Researcher: The target is a HigA-family addiction module antidote protein from bacteria. The binder, a 64-residue minibinder, covers a surface built from several of its helices and the loops between them. These are the two chains at the outset.

Target sequence: MTIQRQHLDQIDFSDVAEGADLMPPVTPGEILRTDFMEPLGLSANALAKALHVPPNRITAILNGTRSITADTALRLARYFKTTPQSWLNLQKNYELEVAKRTVGRAIETEVEPYAA
Starting binder sequence: MSKEEIDEILQEIIYAIMELEIREAVRLMKELIKRDPNVLGNDPRAYRVYRTGLAFSRMYGVPL

The predicted pose of the binder on its target:
Amino acid sequence: MTIQRQHLDQIDFSDVAEGADLMPPVTPGEILRTDFMEPLGLSANALAKALHVPPNRITAILNGTRSITADTALRLARYFKTTPQSWLNLQKNYELEVAKRTVGRAIETEVEPYAA
Amino acid sequence: MSKEEIDEILQEIIYAIMELEIREAVRLMKELIKRDPNVLGNDPRAYRVYRTGLAFSRMYGVPL
């Protein structure tokens, strides 16, 4: 098994990447829930109170139906001791990934690169 | 690897991704998989972190 596992380690991740591409993009809300709130035992209501925002703003972000705005990023950054850019980076990547999957090929067909 | 060890490395990977230190995130993910070759199949958080890293690596042109 060791030699066989060593060969698997040298093979690229193409098969794993193909399986990942069949799943919906990871939302910033999933990261907020699993990597920040759950380790600290924080409920959506407790976080909303700590951030001084309506509870449904937090639940909508966690459910992937609401984006993280600059205001929310500043509040999350202060509370969790991150940069606000960290939260906006997650949101930007998610939006681009969704756009690539939905309209990306159409854009590549319709928009000609600038020739300079 | 223990769950605590996996979770600790996964948290480091998430912080690296969020700070756009994509090469470091990729390095840590590869190290995790070498130490625990079945981690992506056995640990749902690990797979989600991997998916996040893959998305960022593709967007910023850093190969896995």
């Amino acid at each position: 098994m060791t030699i066989q596992r060593q060969h698997l380690d040298q093979i690229d991740f193409s098969d794993v990447a193909e399986g990942a591409d069949l799943m919906p993009p990871v939302t910033p809300g999933e990261i907020l829930r699993t990597d920040f709130m759950e380790p600290l035992g924080l409920s959506a209501n407790a976080l909303a109170k700590a951030l001084h925002v309506p509870p449904n703003r937090i639940t909508a972000i966690l459910n992937g139906t609401r984006s993280i705005t600059a205001d929310t990023a500043l509040r999350l950054a202060r509370y969790f001791k991150t940069t606000p850019q960290s939260w906006l980076n997650l949101q930007k990547n998610y939006e681009l990934e969704v756009a690539k999957r939905t309209v990306g090929r159409a854009i590549e067909t319709e928009v000609e690169p600038y020739a300079a | 690897m223990s769950k605590e060890e996996i979770d600790e490395i996964l948290q480091e990977i998430i912080y690296a991704i969020m700070e756009l230190e994509i090469r470091e995130a990729v390095r840590l993910m590869k190290e995790l998989i070498k130490r625990d070759p079945n981690v992506l199949g056995n640990d749902p958080r690990a797979y989600r972190v991997y998916r996040t890293g893959l998305a960022f690596s593709r967007m910023y042109g850093v190969p896995l």

What does that surface offer?

Modeller: It is mostly greasy, with charge at a few points. On the target, Phe13, Val16, Ala17 and Ala20 line one helix, Met23 and Val26 follow in a loop, and Phe36, Trp87 and Leu90 form another nonpolar area. Asp21 and Asp35 add negative charge. The binder meets all this mainly with its helices 1 and 3, while helix 2 reaches Phe13. Everything here, structures and effects alike, comes from computation; no experiment has checked it.

Researcher: Start with helix 3 of the binder. What does a mutant with asparagine in place of Tyr47 and lysine in place of Leu54 do?

Modeller: It is predicted to be strongly damaging, so the baseline stays as it is. In the baseline, the Tyr47 side chain hydrogen-bonds to the backbone of target Ala20 and lies against Ala20 and Met23, while Leu54 rests on Ala17. Asn47 holds no steady contact, and Lys54 only grazes Asp15. A likely reason is that small or charged polar groups replace nonpolar surface here, but the pair doesn't show which mutation matters more.

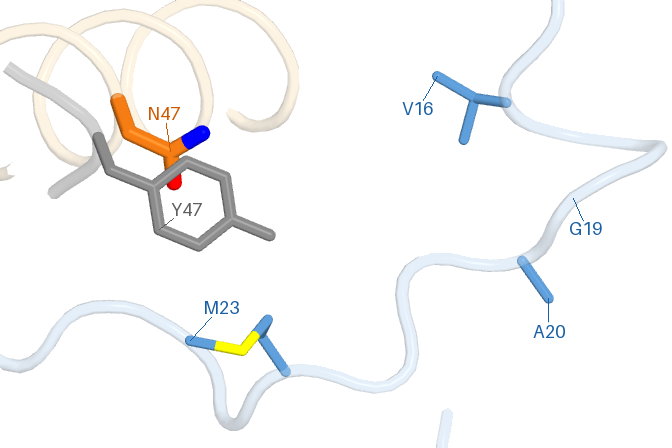
Asparagine in place of Tyr47, with the old side chain in gray, the new one in orange and target residues Val16, Gly19, Ala20 and Met23 in blue. These views use one predicted model apiece and draw its polar contacts as dashes; the text follows the consensus of the predictions, so the two can differ.

Researcher: In helix 1, take asparagine in place of both Met18 and Glu19.

Modeller: Predicted affinity falls sharply, and the baseline is kept. Met18 sits among target Phe36, Ser86, Trp87 and Leu90, and its backbone hydrogen-bonds to Asn89; Glu19 merely brushes Ser86. For the mutant, the model gives no reliable placement of either asparagine, so there are no new contacts to read. Presumably a polar side chain is a poor substitute for methionine in such a greasy spot, though the two mutations are not separated.

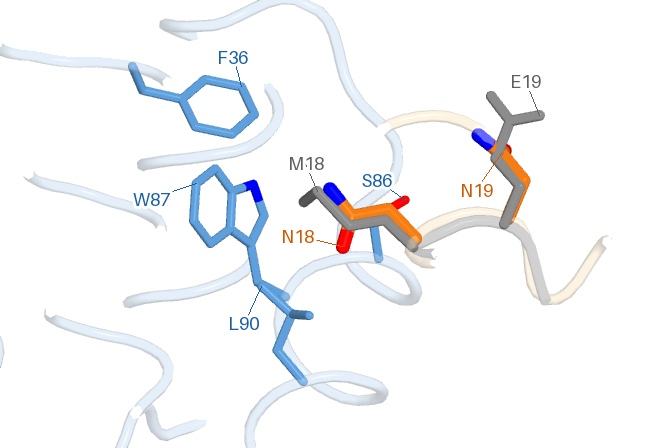
Asparagine in place of Met18 and Glu19, laid onto the earlier design's position, near target Phe36, Ser86, Trp87 and Leu90.

Researcher: What about a single mutation in the same helix, glycine in place of Gln11?

Modeller: That one is predicted to be severely damaging, and the baseline doesn't change. The Gln11 side chain hydrogen-bonds to the backbone of target Asp35, and glycine has no side chain with which to do so. The whole binder also shifts: Tyr47 loses its hydrogen bond and its contact with Ala20, and Arg51 leaves Ala20 too. The lost hydrogen bond probably contributes, since no other mutation is present.

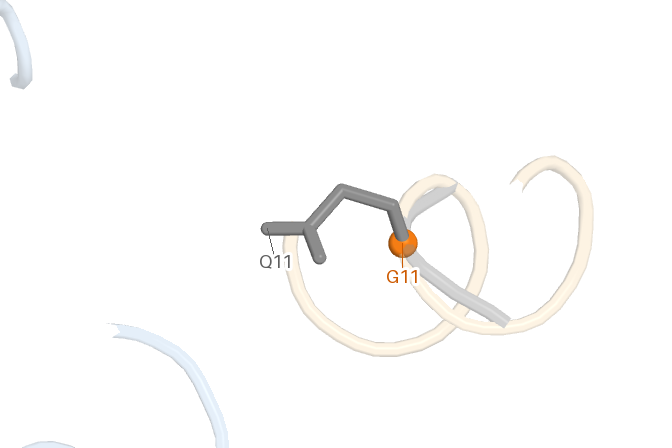
Glycine in place of Gln11, with the old binder laid onto the new position and no target residue close enough to be drawn.

Researcher: Now two glycines: arginine in place of Gly41, in a loop, and leucine in place of Gly53, in helix 3.

Modeller: Predicted binding is improved, and this mutant becomes the baseline. Neither glycine has a steady contact with the target. Arg41 forms a salt bridge with target Asp15, a natural match of opposite charges, whereas Leu53 still touches nothing steadily. The salt bridge may help, but leucine could also act within the binder, because glycine is a poor helix former. The pair leaves the credit open.

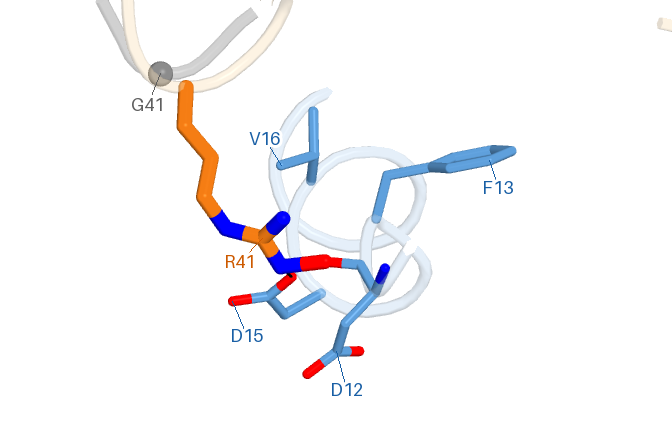
Arginine in place of Gly41, near target Asp12, Phe13, Asp15 and Val16.

Researcher: On that new baseline, try glutamate in place of Arg45 and leucine in place of Tyr60, both in helix 3.

Modeller: Predicted affinity drops steeply, so the mutant is set aside. Arg45 makes a salt bridge with target Asp35. Glu45 only skims Thr34, and its negative charge would be expected to repel Asp35. Tyr60 has just a passing contact with Asn93, which Leu60 doesn't keep. The charge reversal is the more obvious suspect, but it is not tested alone.

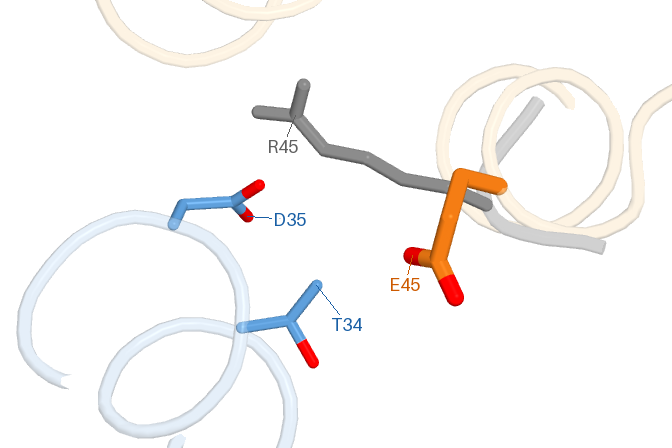
Glutamate in place of Arg45, near target Thr34 and Asp35.

Researcher: Does an aromatic residue do any better there? Take tyrosine in place of Arg45, together with histidine in place of Lys34 in helix 2.

Modeller: This mutant is also predicted to be damaging, though less drastically, and the baseline stands. Tyr45 hydrogen-bonds to Asp35 and lies against it, but it can't supply arginine's positive charge, which may be what is missed. Position 34 has no steady contact before or after. The binder shifts as well: Gln11 loses its hydrogen bond to the Asp35 backbone, and Ile33 and Leu40 leave Phe13, while Leu54 and Ala55 gain Met23.

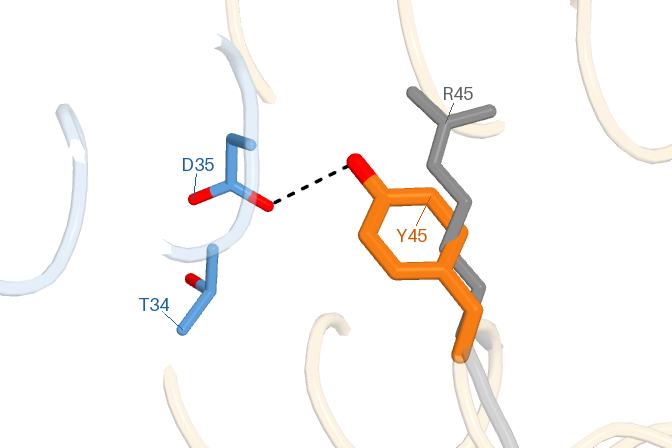
Tyrosine in place of Arg45, with the old binder laid onto the new position, near target Thr34 and Asp35.

Researcher: Next, a single mutation in helix 3: valine in place of Thr52.

Modeller: It is predicted to be advantageous and is carried forward as the new baseline. Thr52 only grazes target Val26 and Ile31, whereas Val52 rests firmly against both. Valine is about the size of threonine but has no hydroxyl, so it plausibly suits these two nonpolar neighbors better. Ile14 also gains contact with Phe36.

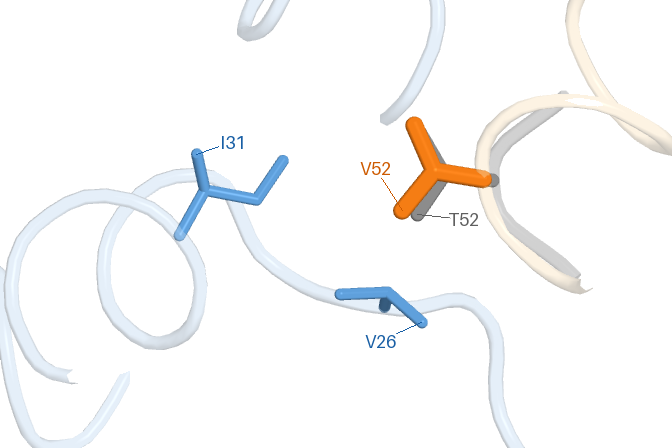
Valine in place of Thr52, near target Val26 and Ile31.

Researcher: With that in place, consider arginine in place of Glu19 in helix 1 and isoleucine in place of Val49 in helix 3.

Modeller: Predicted affinity rises again, and the baseline moves to this mutant. Glu19 hydrogen-bonds to target Thr83 and Ser86; the Arg19 side chain instead hydrogen-bonds to the backbone of Lys81. Ile49, one carbon larger than valine, now lies against Asp35, which Val49 hardly reached. Nearby, Tyr15 and Met18 gain Thr82, though Met18's backbone gives up its hydrogen bond to Asn89. The extra reach of both side chains may help, but their shares can't be split.

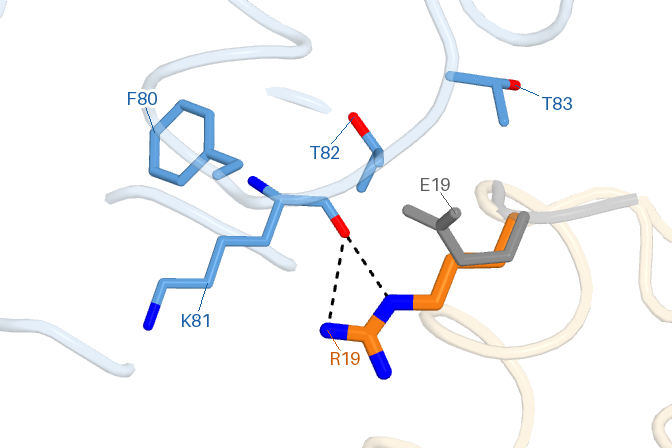
Arginine in place of Glu19, with the old binder laid onto the new position, near target Phe80, Lys81, Thr82 and Thr83.

Researcher: What follows from isoleucine in place of Tyr50 in helix 3, plus tyrosine in place of Leu64 at the chain's end?

Modeller: Predicted binding is essentially unchanged, and the baseline remains. Tyr50 lies against target Val16; Ile50 keeps that contact and adds Phe13. Tyr64 also reaches Phe13, which Leu64 doesn't. Against this, Tyr47 loses its contact with Ala20, and Arg51 loses a hydrogen bond to the Met23 backbone. Gains and losses may simply offset each other.

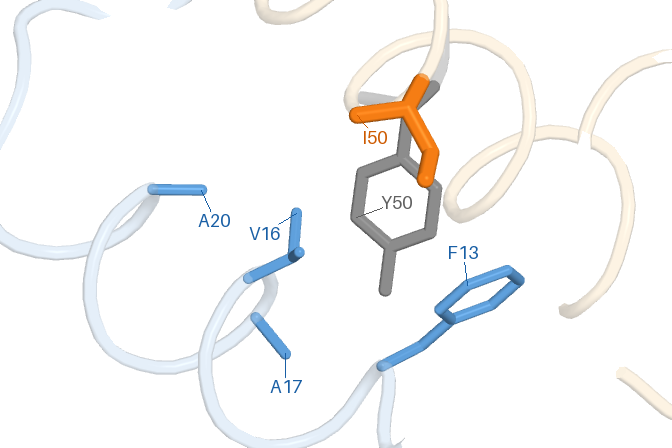
Isoleucine in place of Tyr50, near target Phe13, Val16, Ala17 and Ala20.

Researcher: And lysine in place of both Arg51 and Arg58, again in helix 3?

Modeller: The pair is predicted to be tolerated, with no real change, so the baseline is kept. Arg51 lies over target Ala20, Met23 and Val26 and hydrogen-bonds to the backbone of Met23 and Pro24. Lys51 keeps only Val26 and the Pro24 bond, and sits near the like charge of Arg101. Lys58 loses arginine's salt bridge with Asp21. Contacts alone would suggest a penalty, and they don't explain its absence.

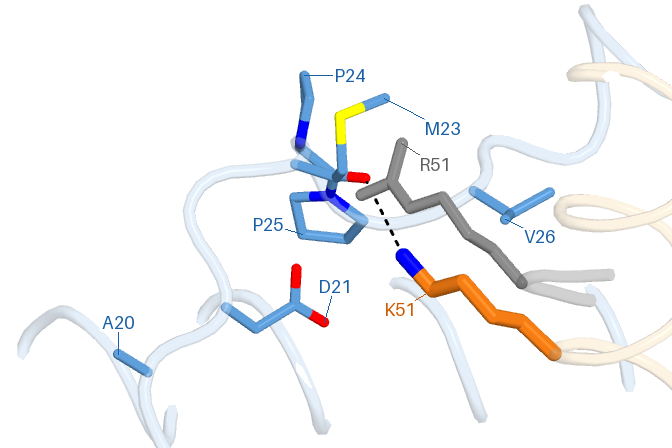
Lysine in place of Arg51, near target Ala20, Asp21, Met23, Pro24, Pro25 and Val26.

Researcher: Back to position 45: glutamine in place of Arg45, with tyrosine in place of Arg48.

Modeller: Predicted affinity falls heavily, and the baseline holds. Gln45 still hydrogen-bonds to target Asp35, but without a charge there is no salt bridge. Arg48 touches Val26, Glu30, Ile31 and Thr34 and hydrogen-bonds to Thr34; Tyr48 retains only Val26 and Ile31. Losing positive charge beside Asp35 and Glu30 is a reasonable explanation, with the two mutations inseparable.

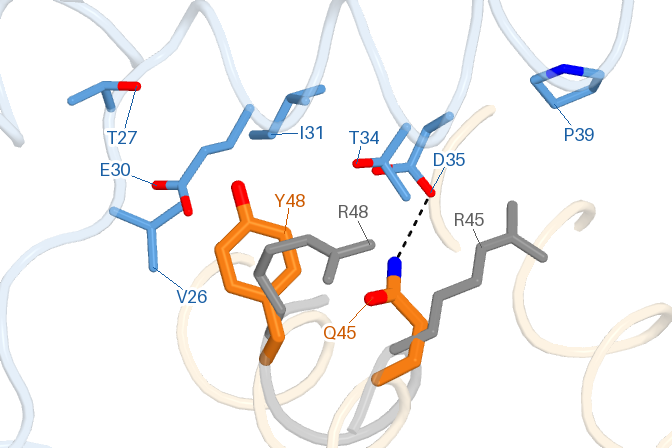
Tyrosine in place of Arg48 and glutamine in place of Arg45, near target Val26, Thr27, Glu30, Ile31, Thr34, Asp35 and Pro39.

Researcher: Is Arg41 itself needed? Put glycine back in its place.

Modeller: Predicted binding is unchanged, and the baseline stays with arginine. In the current baseline, Arg41 no longer holds a steady contact with the target, and neither does Gly41. The salt bridge to Asp15 seen earlier therefore seems to contribute little here.

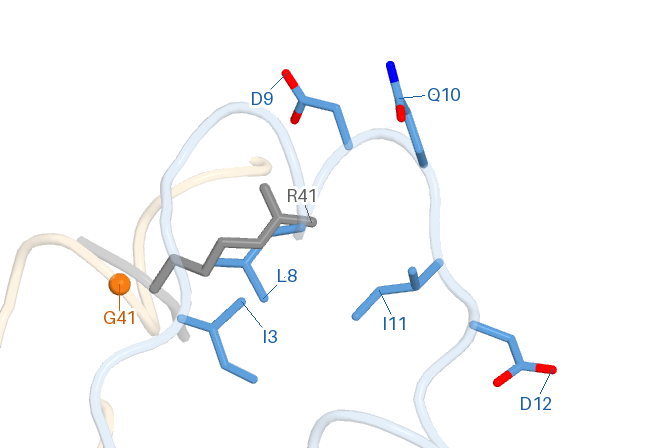
Glycine in place of Arg41, near target Ile3, Leu8, Asp9, Gln10, Ile11 and Asp12.

Researcher: Then methionine in place of Ile33 in helix 2 and of Val52 in helix 3.

Modeller: This mutant is predicted to be damaging, and it is not carried forward. Met33 still meets target Phe13, and Met52 still meets Ile31 and Leu90. What disappears is nearby: Arg48's hydrogen bond to Thr34 and Arg51's to the Met23 backbone. Methionine's longer side chain may disturb the fit, but the contacts don't settle it, nor say which mutation is responsible.

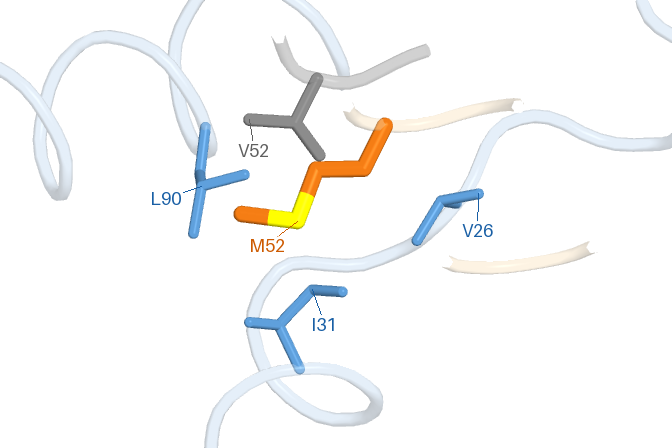
Methionine in place of Val52, near target Val26, Ile31 and Leu90.

Researcher: How does glutamine in place of Leu54 fare, alongside arginine in place of Leu64?

Modeller: It is predicted to be tolerated, about level with the baseline, which stays. Leu54 only skims target Ala17 and Ala20, and Gln54 has no steady contact. Arg64 does little more than graze Asp9. With so little touching at either position, a small effect is unsurprising, even though Tyr50 loses Val16.

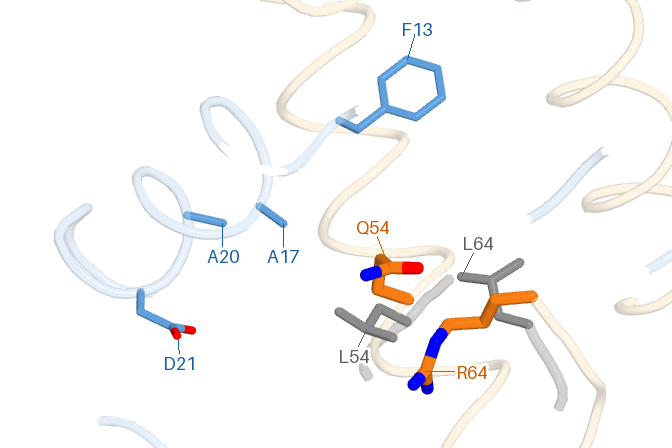
Arginine in place of Leu64 and glutamine in place of Leu54, near target Phe13, Ala17, Ala20 and Asp21.

Researcher: Return to Tyr47: phenylalanine in its place, with asparagine in place of Arg41.

Modeller: There is no meaningful change in predicted affinity, and the baseline remains. Phe47 can't make tyrosine's hydrogen bond to the Ala20 backbone, yet its ring still lies against Ala20 and now Met23. That suggests the aromatic ring matters more than the hydroxyl. Position 41 again has no steady contact.

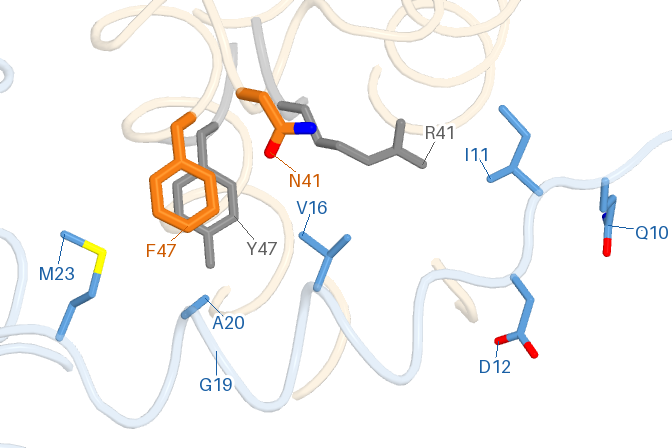
Phenylalanine in place of Tyr47 and asparagine in place of Arg41, near target Gln10, Ile11, Asp12, Val16, Gly19, Ala20 and Met23.

Researcher: And lysine in place of Arg58 with glutamine in place of Met59?

Modeller: Predicted binding holds level, so the baseline is retained. Lys58 again lacks the salt bridge with target Asp21. Gln59 exchanges methionine's contacts with Asn89 and Asn93 for hydrogen bonds to both, a plausible trade because those neighbors are polar.

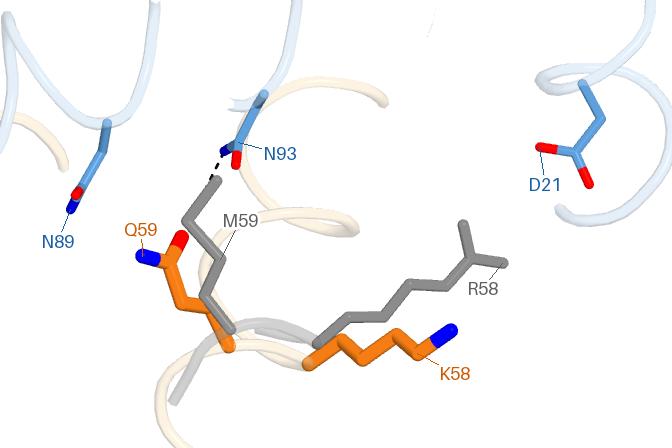
Glutamine in place of Met59 and lysine in place of Arg58, near target Asp21, Asn89 and Asn93.

Researcher: Which design stands at the end?

Modeller: The mutant that brought in Arg19 and Ile49, which also carries Arg41, Leu53 and Val52. Its predicted binding is far better than the starting design's.

Final binder sequence: MSKEEIDEILQEIIYAIMRLEIREAVRLMKELIKRDPNVLRNDPRAYRIYRVLLAFSRMYGVPL

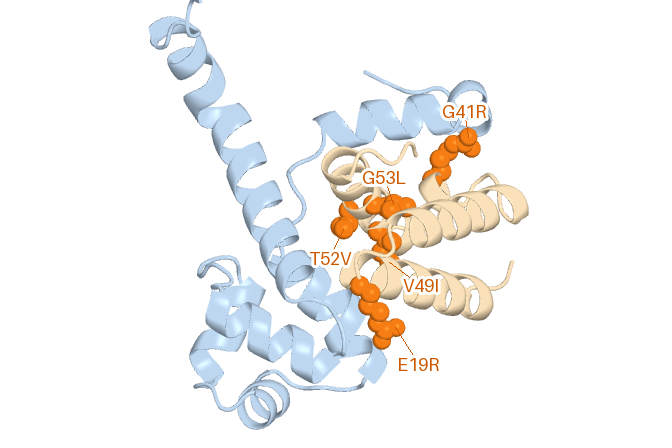
The whole final complex, with the target in pale blue, the binder in pale orange and the side chains that differ from the start as orange spheres.

Researcher: So what does this target want from a binder?

Modeller: The predictions favor a greasy core framed by a few well-placed polar groups. Position 18 seems to need a nonpolar side chain among Phe36, Trp87 and Leu90, although asparagine was tried there only alongside a second mutation. Position 52 favors compact, nonpolar valine over threonine beside Val26 and Ile31; methionine looks worse, but only in a pair. Position 47 does well with an aromatic ring against Ala20.

Among the polar positions, Gln11 is worth keeping for its hydrogen bond to the Asp35 backbone. Arginine is favored at 45, facing Asp35: glutamate, tyrosine and glutamine all come out worse, each with a companion mutation. Arg19 and Ile49 are favored as a pair.

Other positions look forgiving. Lysine is tolerated at 51 and 58, glutamine at 54 and 59, isoleucine at 50, and glycine or asparagine at 41. The things to avoid are negative charge facing Asp35, polar groups in the greasy core, and the assumption that every visible contact matters: the salt bridge to Asp21 can go at little predicted cost.